The target is the DNA/RNA-binding protein Alba from Candidatus Micrarchaeota: MADEMNVANDETRTEEEGRKTNETNIVYIGKKPTMNYVLAVVTQFNNGMNEVSIKARGNSISKAVDVKEIVINKFLTDVKQKDISTASEELTNEDGSKSKVSSINITLMK

The starting binder is a nanobody, numbered sequentially along its chain: QVQLQESGGGLVQAGGSLRLSCAASGNISSNHLMGWYRQAPGKEREFVAGIYEKLTLYADSVKGRFTISRDNAKNTVYLQMNSLKPEDTAVYYCAAFSADGISVYWGQGTQVTVSS

A model of the two together, with the target as the first chain:
């Protein structure tokens, strides 16, 4: 299960450097409400990122798709889906056992 | 159900200012994103500004000129619009998003007209 991502406050406050390239461009979908992740994505673009990736695993994949659709259709209509990829990933559970889980990576660009 | 009531629109000269208000009723709290969209004639509705808890967002076209704020005690969101331009002319809609983003609640809109 994907852990939460710190979605709104710190990234919004710390990412205002003029013309600097910023490597923080991934939003991992976790347990917080969908709109927290929408804000995280929108904030990265507003701070000057040209690409943002949305990543999710398992049951969070549907939420990742919702986040992408809301960003593109309700907030940043000049942003496009550049790529979408899926994979099977291996996780080590807390008890040491192994699980395979589906994952998605949605890349958005201006 | 959620109801949103806008006020404060009107006619203003370019360079002037207006303050829009959106009073929310029903089950809407500061943990819901609230904001402003606008629709000019012949155009699609576009995002203007949003507020979620203490975080604010602005469309590039209004950054530095518009300020969104919230009074939690009155459950009201404000849009202070300064340095208005004719291209800001539109119907301005208050919006509130459900936490899952599936529902968007809209006000009836308030007209802002900026004359040159």
């Amino acid at each position: 299960m994907a852990d939460e991502m710190n979605v709104a406050n710190d990234e919004t406050r710390t990412e205002e450097e003029g013309r600097k390239t910023n490597e923080t461009n991934i939003v991992y979908i976790g347990k917080k409400p969908t709109m927290n992740y929408v804000l995280a994505v929108v904030t990265q673009f507003n701070n000057g990122m040209n690409e943002v990736s949305i990543k999710a695993r398992g049951n969070s994949i549907s939420k990742a798709v919702d986040v992408k659709e809301i960003v593109i259709n309700k907030f940043l209509t000049d942003v496009k889906q550049k790529d979408i990829s899926t994979a099977s990933e291996e996780l080590t559970n807390e008890d040491g056992s192994k699980s395979k889980v589906s994952s998605i990576n949605i890349t958005l660009m201006k | 159900q959620v109801q949103l009531q806008e006020s404060g629109g009107g006619l203003v000269q370019a360079g002037g200012s207006l303050r829009l208000s959106c009073a929310a009723s029903g089950n809407i709290s500061s943990n819901h994103l609230m904001g402003w969209y606008r629709q000019a004639p012949g155009k699609e509705r576009e995002f203007v500004a949003g507020i979620y808890e203490k975080l604010t967002l602005y469309a590039d076209s209004v950054k530095g000129r518009f300020t969104i704020s919230r009074d939690n005690a009155k459950n009201t969101v404000y849009l202070q619009m300064n340095s208005l331009k004719p291209e800001d002319t539109a119907v301005y809609y208050c919006a509130a998003f459900s936490a899952d983003g599936i529902s968007v609640y809209w006000g009836q809109g308030t007209q802002v007209t900026v004359s040159s």

Every structure and outcome described here is a computational prediction, not a measurement.

## Mutant 1: position 52

With p.Tyr52Leu in the binder's CDR2, the modelled interaction gets much stronger. Tyrosine packs against the target's Asn36 and Leu39 and hydrogen-bonds to Asn36. Leucine keeps the packing without the bond, while binder Leu57 picks up target Phe75 and binder Leu33 lets go of target Leu39. A compact, nonpolar side chain may simply sit better against this helix. This mutant becomes the incumbent, the best design so far and the basis for the next substitution.

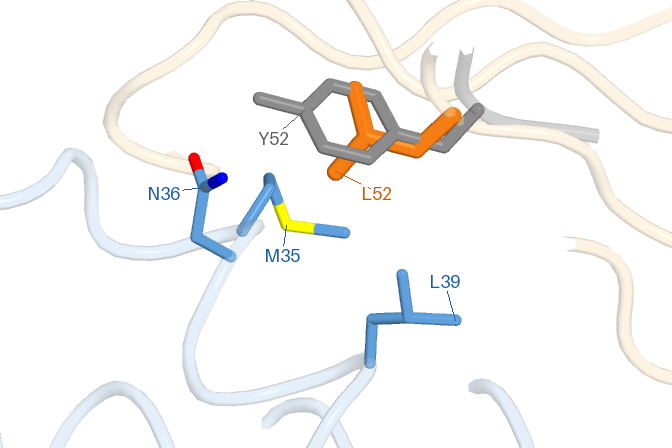
p.Tyr52Leu, with the old side chain in gray, the new one in orange, and target Met35, Asn36 and Leu39 in blue. Dashes in these pictures mark polar contacts in a single prediction; the text follows the consensus of the predictions, so the two can differ.

## Mutant 2: position 97

The CDR3 substitution p.Phe97Tyr makes the modelled interaction much weaker. The incumbent's phenylalanine rests against target Met35, Lys74 and Phe75, whereas the tyrosine version cannot be placed reliably. The added hydroxyl probably lacks room or a polar partner in this largely greasy spot.

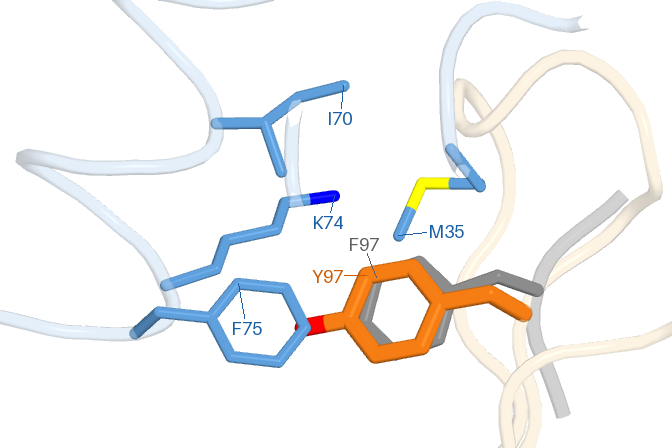
p.Phe97Tyr near target Met35, Ile70, Lys74 and Phe75.

## Mutant 3: positions 33 and 52

Combining p.Leu33Met + p.Leu52Ser weakens the modelled interaction considerably. In CDR1, methionine keeps leucine's contacts with target Met35 and Phe75 and adds Leu39. Serine, however, gives up the packing on target Asn36 and only grazes Leu39, and binder Leu57 loses target Phe75. The shrunken side chain at 52 is the likelier culprit, though the pair is not separated.

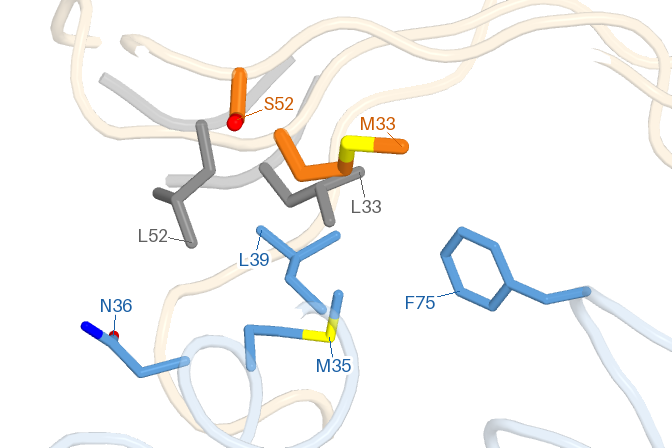
p.Leu33Met + p.Leu52Ser with target Met35, Asn36, Leu39 and Phe75.

## Mutant 4: position 57

Under p.Leu57Met, in CDR2, the modelled interaction gets weaker. Both side chains lie against target Leu39, Val42 and Phe75, so the contacts do not explain the difference. Methionine's greater flexibility may carry a cost.

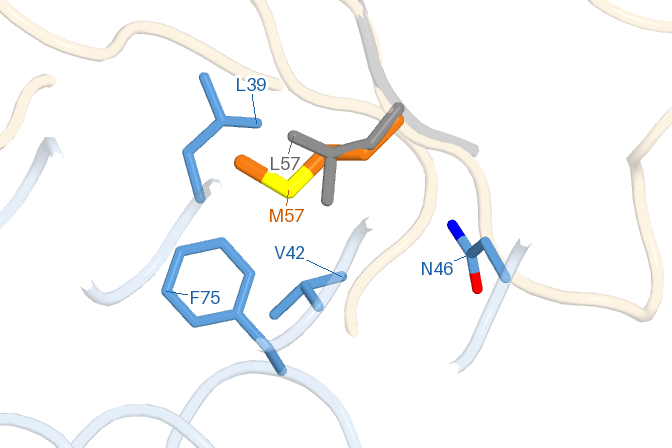
p.Leu57Met beside target Leu39, Val42, Asn46 and Phe75.

## Mutant 5: positions 99 and 104

The CDR3 pair p.Ala99Gly + p.Val104Ile gives a weaker modelled interaction. Glycine retains the backbone hydrogen bonds to target Thr34 and Met35 but lacks alanine's methyl group, and the packing on Pro33 goes. Isoleucine settles against target Lys74, which valine only brushes. The binder also shifts, and its Asp60 loses a salt bridge to target Lys110. Either substitution could be responsible.

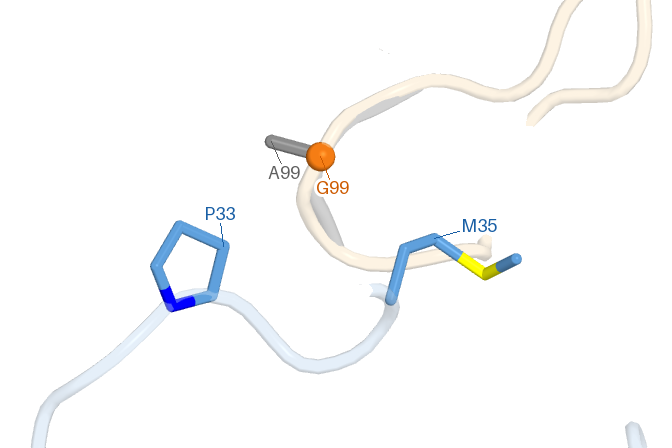
p.Ala99Gly next to target Pro33 and Met35.

## Mutant 6: positions 33 and 97

The modelled interaction is much weaker with p.Leu33Val + p.Phe97Met. Both new residues still touch target Met35, but Val33 trades target Phe75 for Leu39, and Met97 loses the ring's contact with target Lys74. Together they plausibly leave the target's hydrophobic patch less well covered.

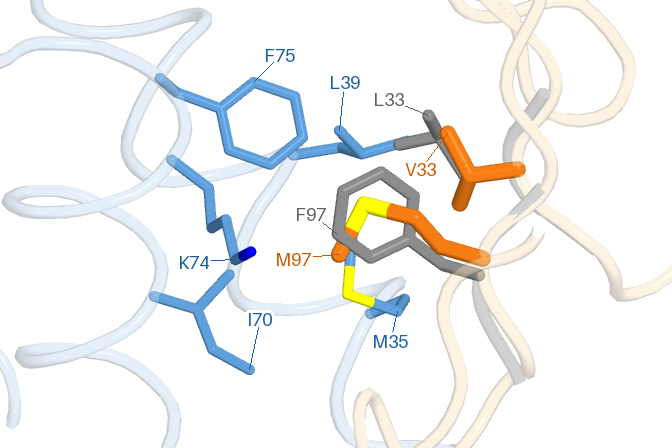
p.Leu33Val + p.Phe97Met among target Met35, Leu39, Ile70, Lys74 and Phe75.

## Mutant 7: positions 52 and 57

Introducing p.Leu52Asn + p.Leu57Asp sharply weakens the modelled interaction, and no dependable binding arrangement emerges. In the incumbent, these leucines between them cover target Asn36, Leu39, Val42 and Phe75. Burying an amide and a charge on that mostly nonpolar surface would mean stripping away their water for little return.

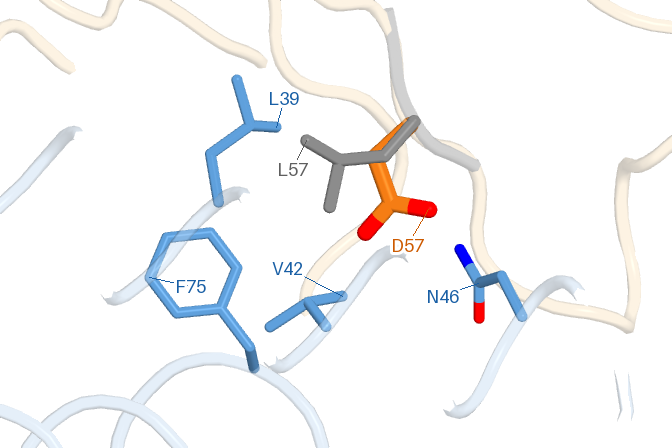
p.Leu57Asp, overlaid on the incumbent's pose, with target Leu39, Val42, Asn46 and Phe75.

## Mutant 8: position 101

With p.Gly101Arg in CDR3, the modelled interaction becomes far weaker. Glycine just skims target Thr34, Met35 and Ile70, while the arginine mutant has no trustworthy position on the target. A long, charged side chain may not fit, or the loop may need glycine's backbone freedom.

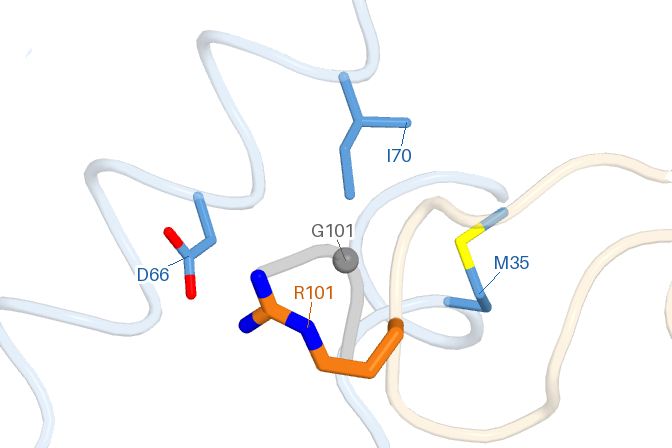
p.Gly101Arg near target Met35, Asp66 and Ile70.

## Mutant 9: position 57

The substitution p.Leu57Phe weakens the modelled interaction. The binder adopts a different pose, in which the ring meets target Val42 and Phe75 but misses leucine's other partner, Leu39. Phenylalanine is suitably hydrophobic, but perhaps too bulky for the original arrangement.

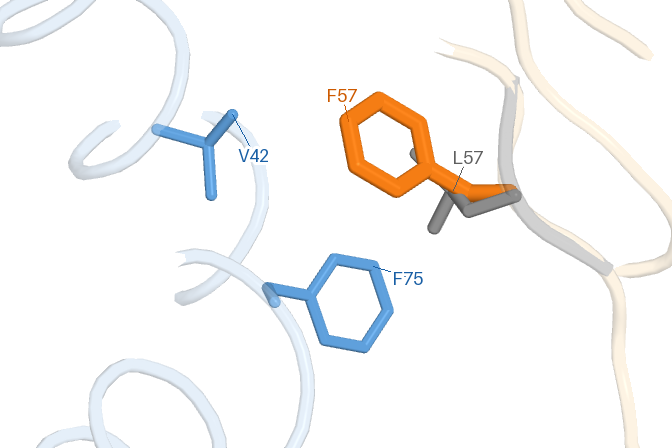
p.Leu57Phe with target Val42 and Phe75, the incumbent superimposed on the new pose.

## Mutant 10: positions 52 and 100

For p.Leu52Asp + p.Asp100Thr, the modelled interaction is much weaker. The binder docks differently: Asp52 hydrogen-bonds to target Asn46 instead of packing on Asn36 and Leu39. In CDR3, Thr100 touches target Thr24, and the backbone hydrogen bond at this position moves from target Thr34 to Gln44. The new polar contacts apparently do not make up for the lost fit.

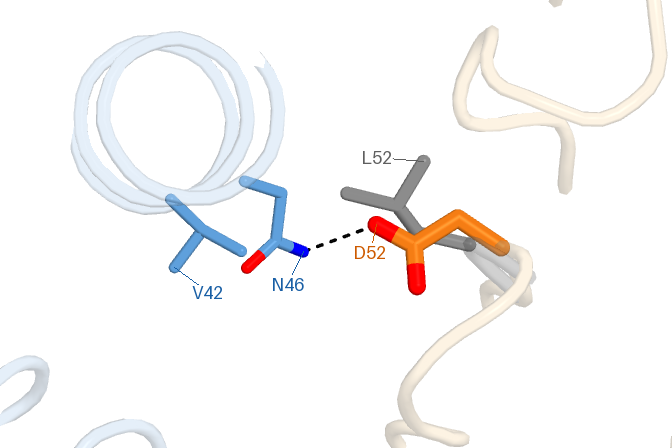
p.Leu52Asp with target Val42 and Asn46, the incumbent superimposed on the new pose.

## Mutant 11: position 104

A weaker modelled interaction follows p.Val104Gln. Glutamine hydrogen-bonds to target Lys74, which valine hardly reaches, but the salt bridge between binder Asp60 and target Lys110 disappears. Mutant 5 shows the same trade, hinting that engaging Lys74 from here disturbs the interface elsewhere.

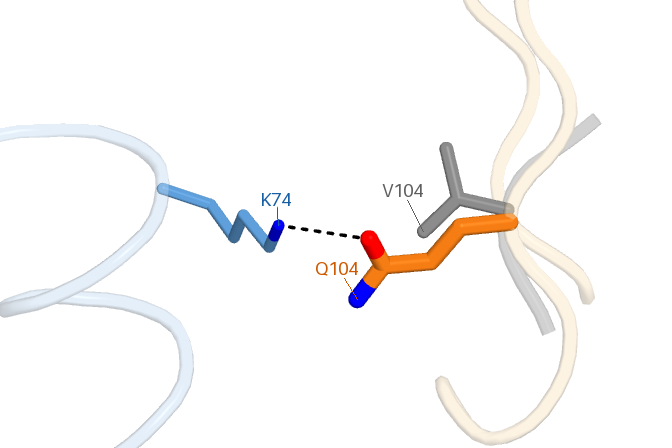
p.Val104Gln beside target Lys74.

## Mutant 12: position 52

On its own, p.Leu52Ala leaves the modelled interaction much weaker. Alanine loses the packing on target Asn36 and Leu39 and, as the binder shifts, makes only glancing contact with Asn46. Binder Leu33 regains target Leu39, but binder Leu57 loses target Val42. Being nonpolar seems insufficient at 52, where leucine's reach may help seat the binder.

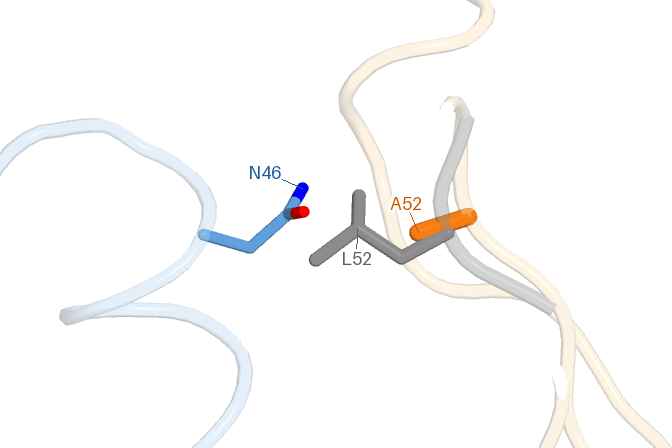
p.Leu52Ala with target Asn46, the incumbent superimposed on the new pose.

## Mutant 13: positions 97 and 101

Together, p.Phe97Met + p.Gly101Ala greatly weaken the modelled interaction, leaving the binder's placement uncertain. The pair removes the ring that lies on target Met35, Lys74 and Phe75 and adds a methyl where the loop passes Thr34, Met35 and Ile70. Other changes at both positions also fare poorly, so either could matter.

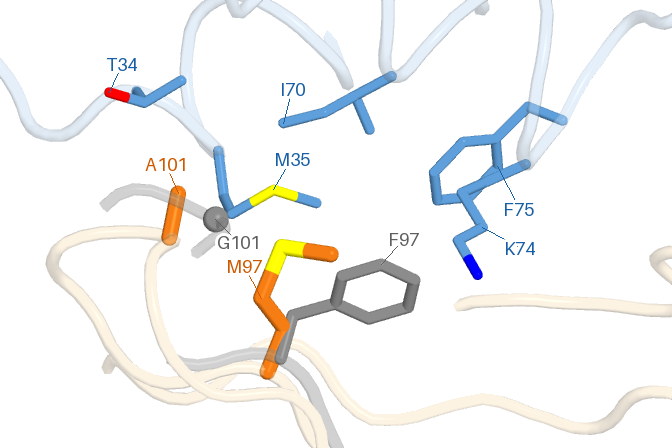
p.Phe97Met + p.Gly101Ala, overlaid on the incumbent's pose, with target Thr34, Met35, Ile70, Lys74 and Phe75.

## Mutant 14: positions 33 and 98

The modelled interaction gets much weaker with p.Leu33Trp + p.Ser98Ala, and the prediction settles on no convincing complex. In the incumbent, Leu33 nestles against target Met35 and Phe75, while CDR3's Ser98 scarcely meets Met35. Crowding by tryptophan is the more obvious suspect, but losing serine's hydroxyl could contribute.

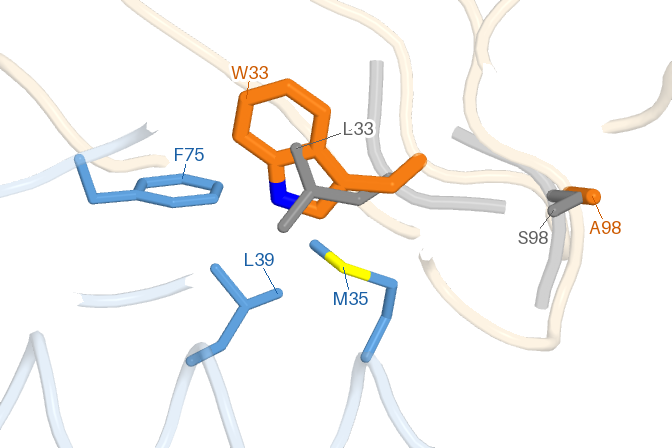
p.Leu33Trp + p.Ser98Ala near target Met35, Leu39 and Phe75.

## Mutant 15: positions 55 and 99

With p.Leu55Met + p.Ala99Glu, the modelled interaction gets stronger. In CDR2, methionine packs on target Leu39 just as leucine does. Glutamate keeps alanine's contact with target Pro33 and the backbone hydrogen bonds to Thr34 and Met35. The visible gain lies elsewhere, as binder Leu57 now reaches target Thr43. Neither substitution can be credited alone, and both carry forward in the new incumbent.

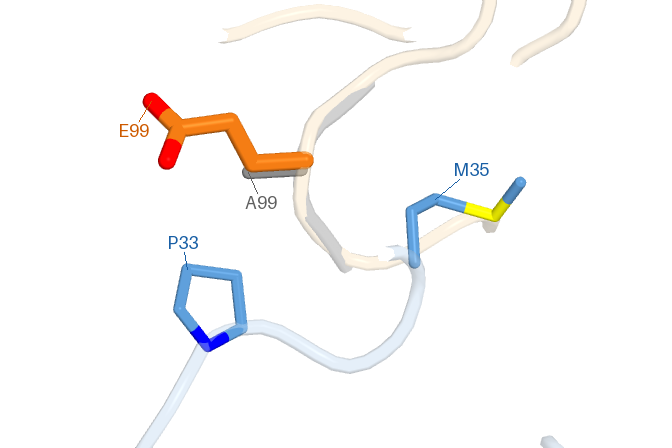
p.Ala99Glu next to target Pro33 and Met35.

## Mutant 16: position 98

After p.Ser98Thr, the modelled interaction is essentially unchanged. Serine and threonine both sit at the fringe of target Met35, so the extra methyl seems to have little to act on. The incumbent keeps its serine.

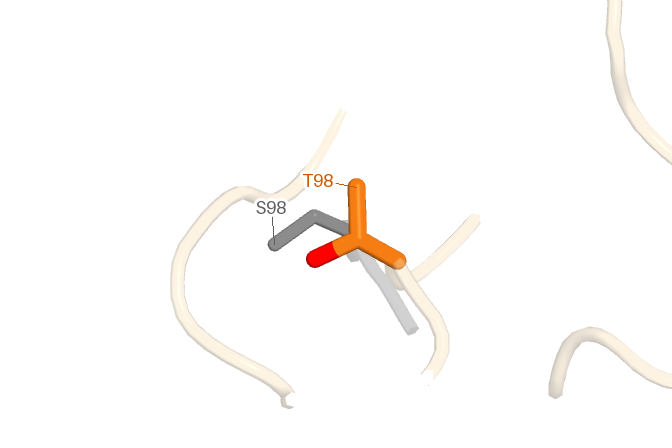
p.Ser98Thr, with no target residue close enough to be drawn.

## Mutant 17: position 57

The substitution p.Leu57Ile strengthens the modelled interaction. Isoleucine keeps target Val42, Thr43 and Phe75 and exchanges Leu39 for Asn46, while binder Leu33 takes up Leu39 again. Since the two side chains are isomers, shape is the likely explanation: branching nearer the backbone may suit this stretch of helix. This mutant becomes the incumbent.

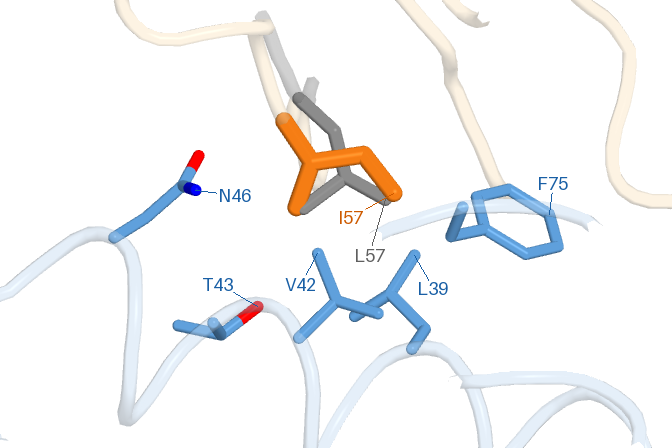
p.Leu57Ile among target Leu39, Val42, Thr43, Asn46 and Phe75.

## Mutant 18: positions 52 and 99

Pairing p.Leu52Val + p.Glu99Ala makes the modelled interaction far weaker, with no well-defined pose. Valine may be too short to match leucine's packing on target Asn36 and Leu39. Alanine at 99 supports the contacts with target Pro33, Thr34 and Met35 in earlier designs, so suspicion falls on valine, although it is not tested alone.

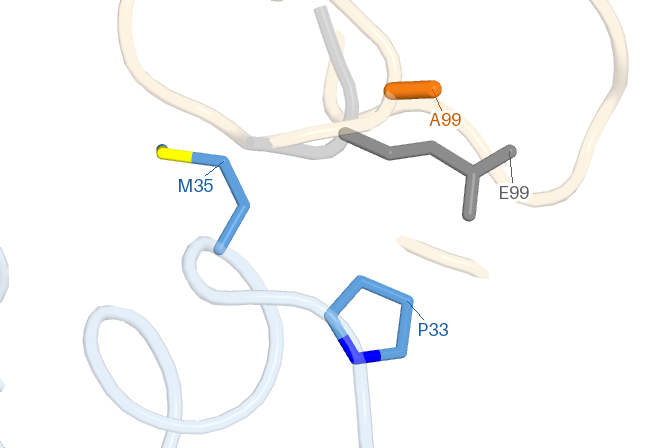
p.Glu99Ala, overlaid on the incumbent's pose, with target Pro33 and Met35.

## The resulting design

Mutant 17 is the best overall, carrying p.Tyr52Leu + p.Leu55Met + p.Leu57Ile + p.Ala99Glu. Its interface is predicted with confidence, and its modelled interaction is much stronger than the starting binder's.

Final sequence: QVQLQESGGGLVQAGGSLRLSCAASGNISSNHLMGWYRQAPGKEREFVAGILEKMTIYADSVKGRFTISRDNAKNTVYLQMNSLKPEDTAVYYCAAFSEDGISVYWGQGTQVTVSS

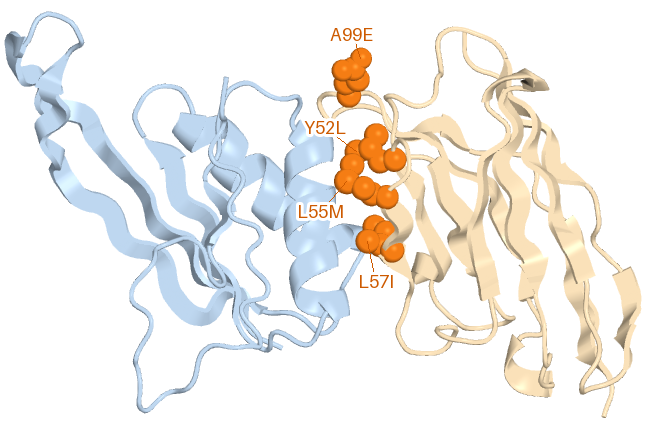
The final complex, with the target in pale blue, the binder in pale orange and the side chains that differ from the start as orange spheres.

## What this target wants

The predictions favor closely fitted hydrophobic side chains over the helical surface formed by target Met35, Leu39, Val42 and Phe75. On the binder, that means leucine at 52, isoleucine at 57 and phenylalanine at 97, supported by Leu33, Met55 and the framework's Phe47.

Polar contacts surround this core. Binder Glu99 pairs its backbone with target Thr34 and Met35 and packs on Pro33. Binder Tyr37 hydrogen-bonds to the backbone of target Lys74, binder Tyr58 and Lys63 hydrogen-bond to target Asn46, and binder Asp60 forms a salt bridge with target Lys110.

The predictions disfavor small or polar residues at binder position 52, methionine or phenylalanine at 57, a hydroxyl on the ring at 97, and larger residues at 104. Replacing Leu33 or Gly101 also looks risky, though much of that evidence comes from paired substitutions. Here, the shape of a nonpolar side chain appears to count for more than an extra hydrogen bond.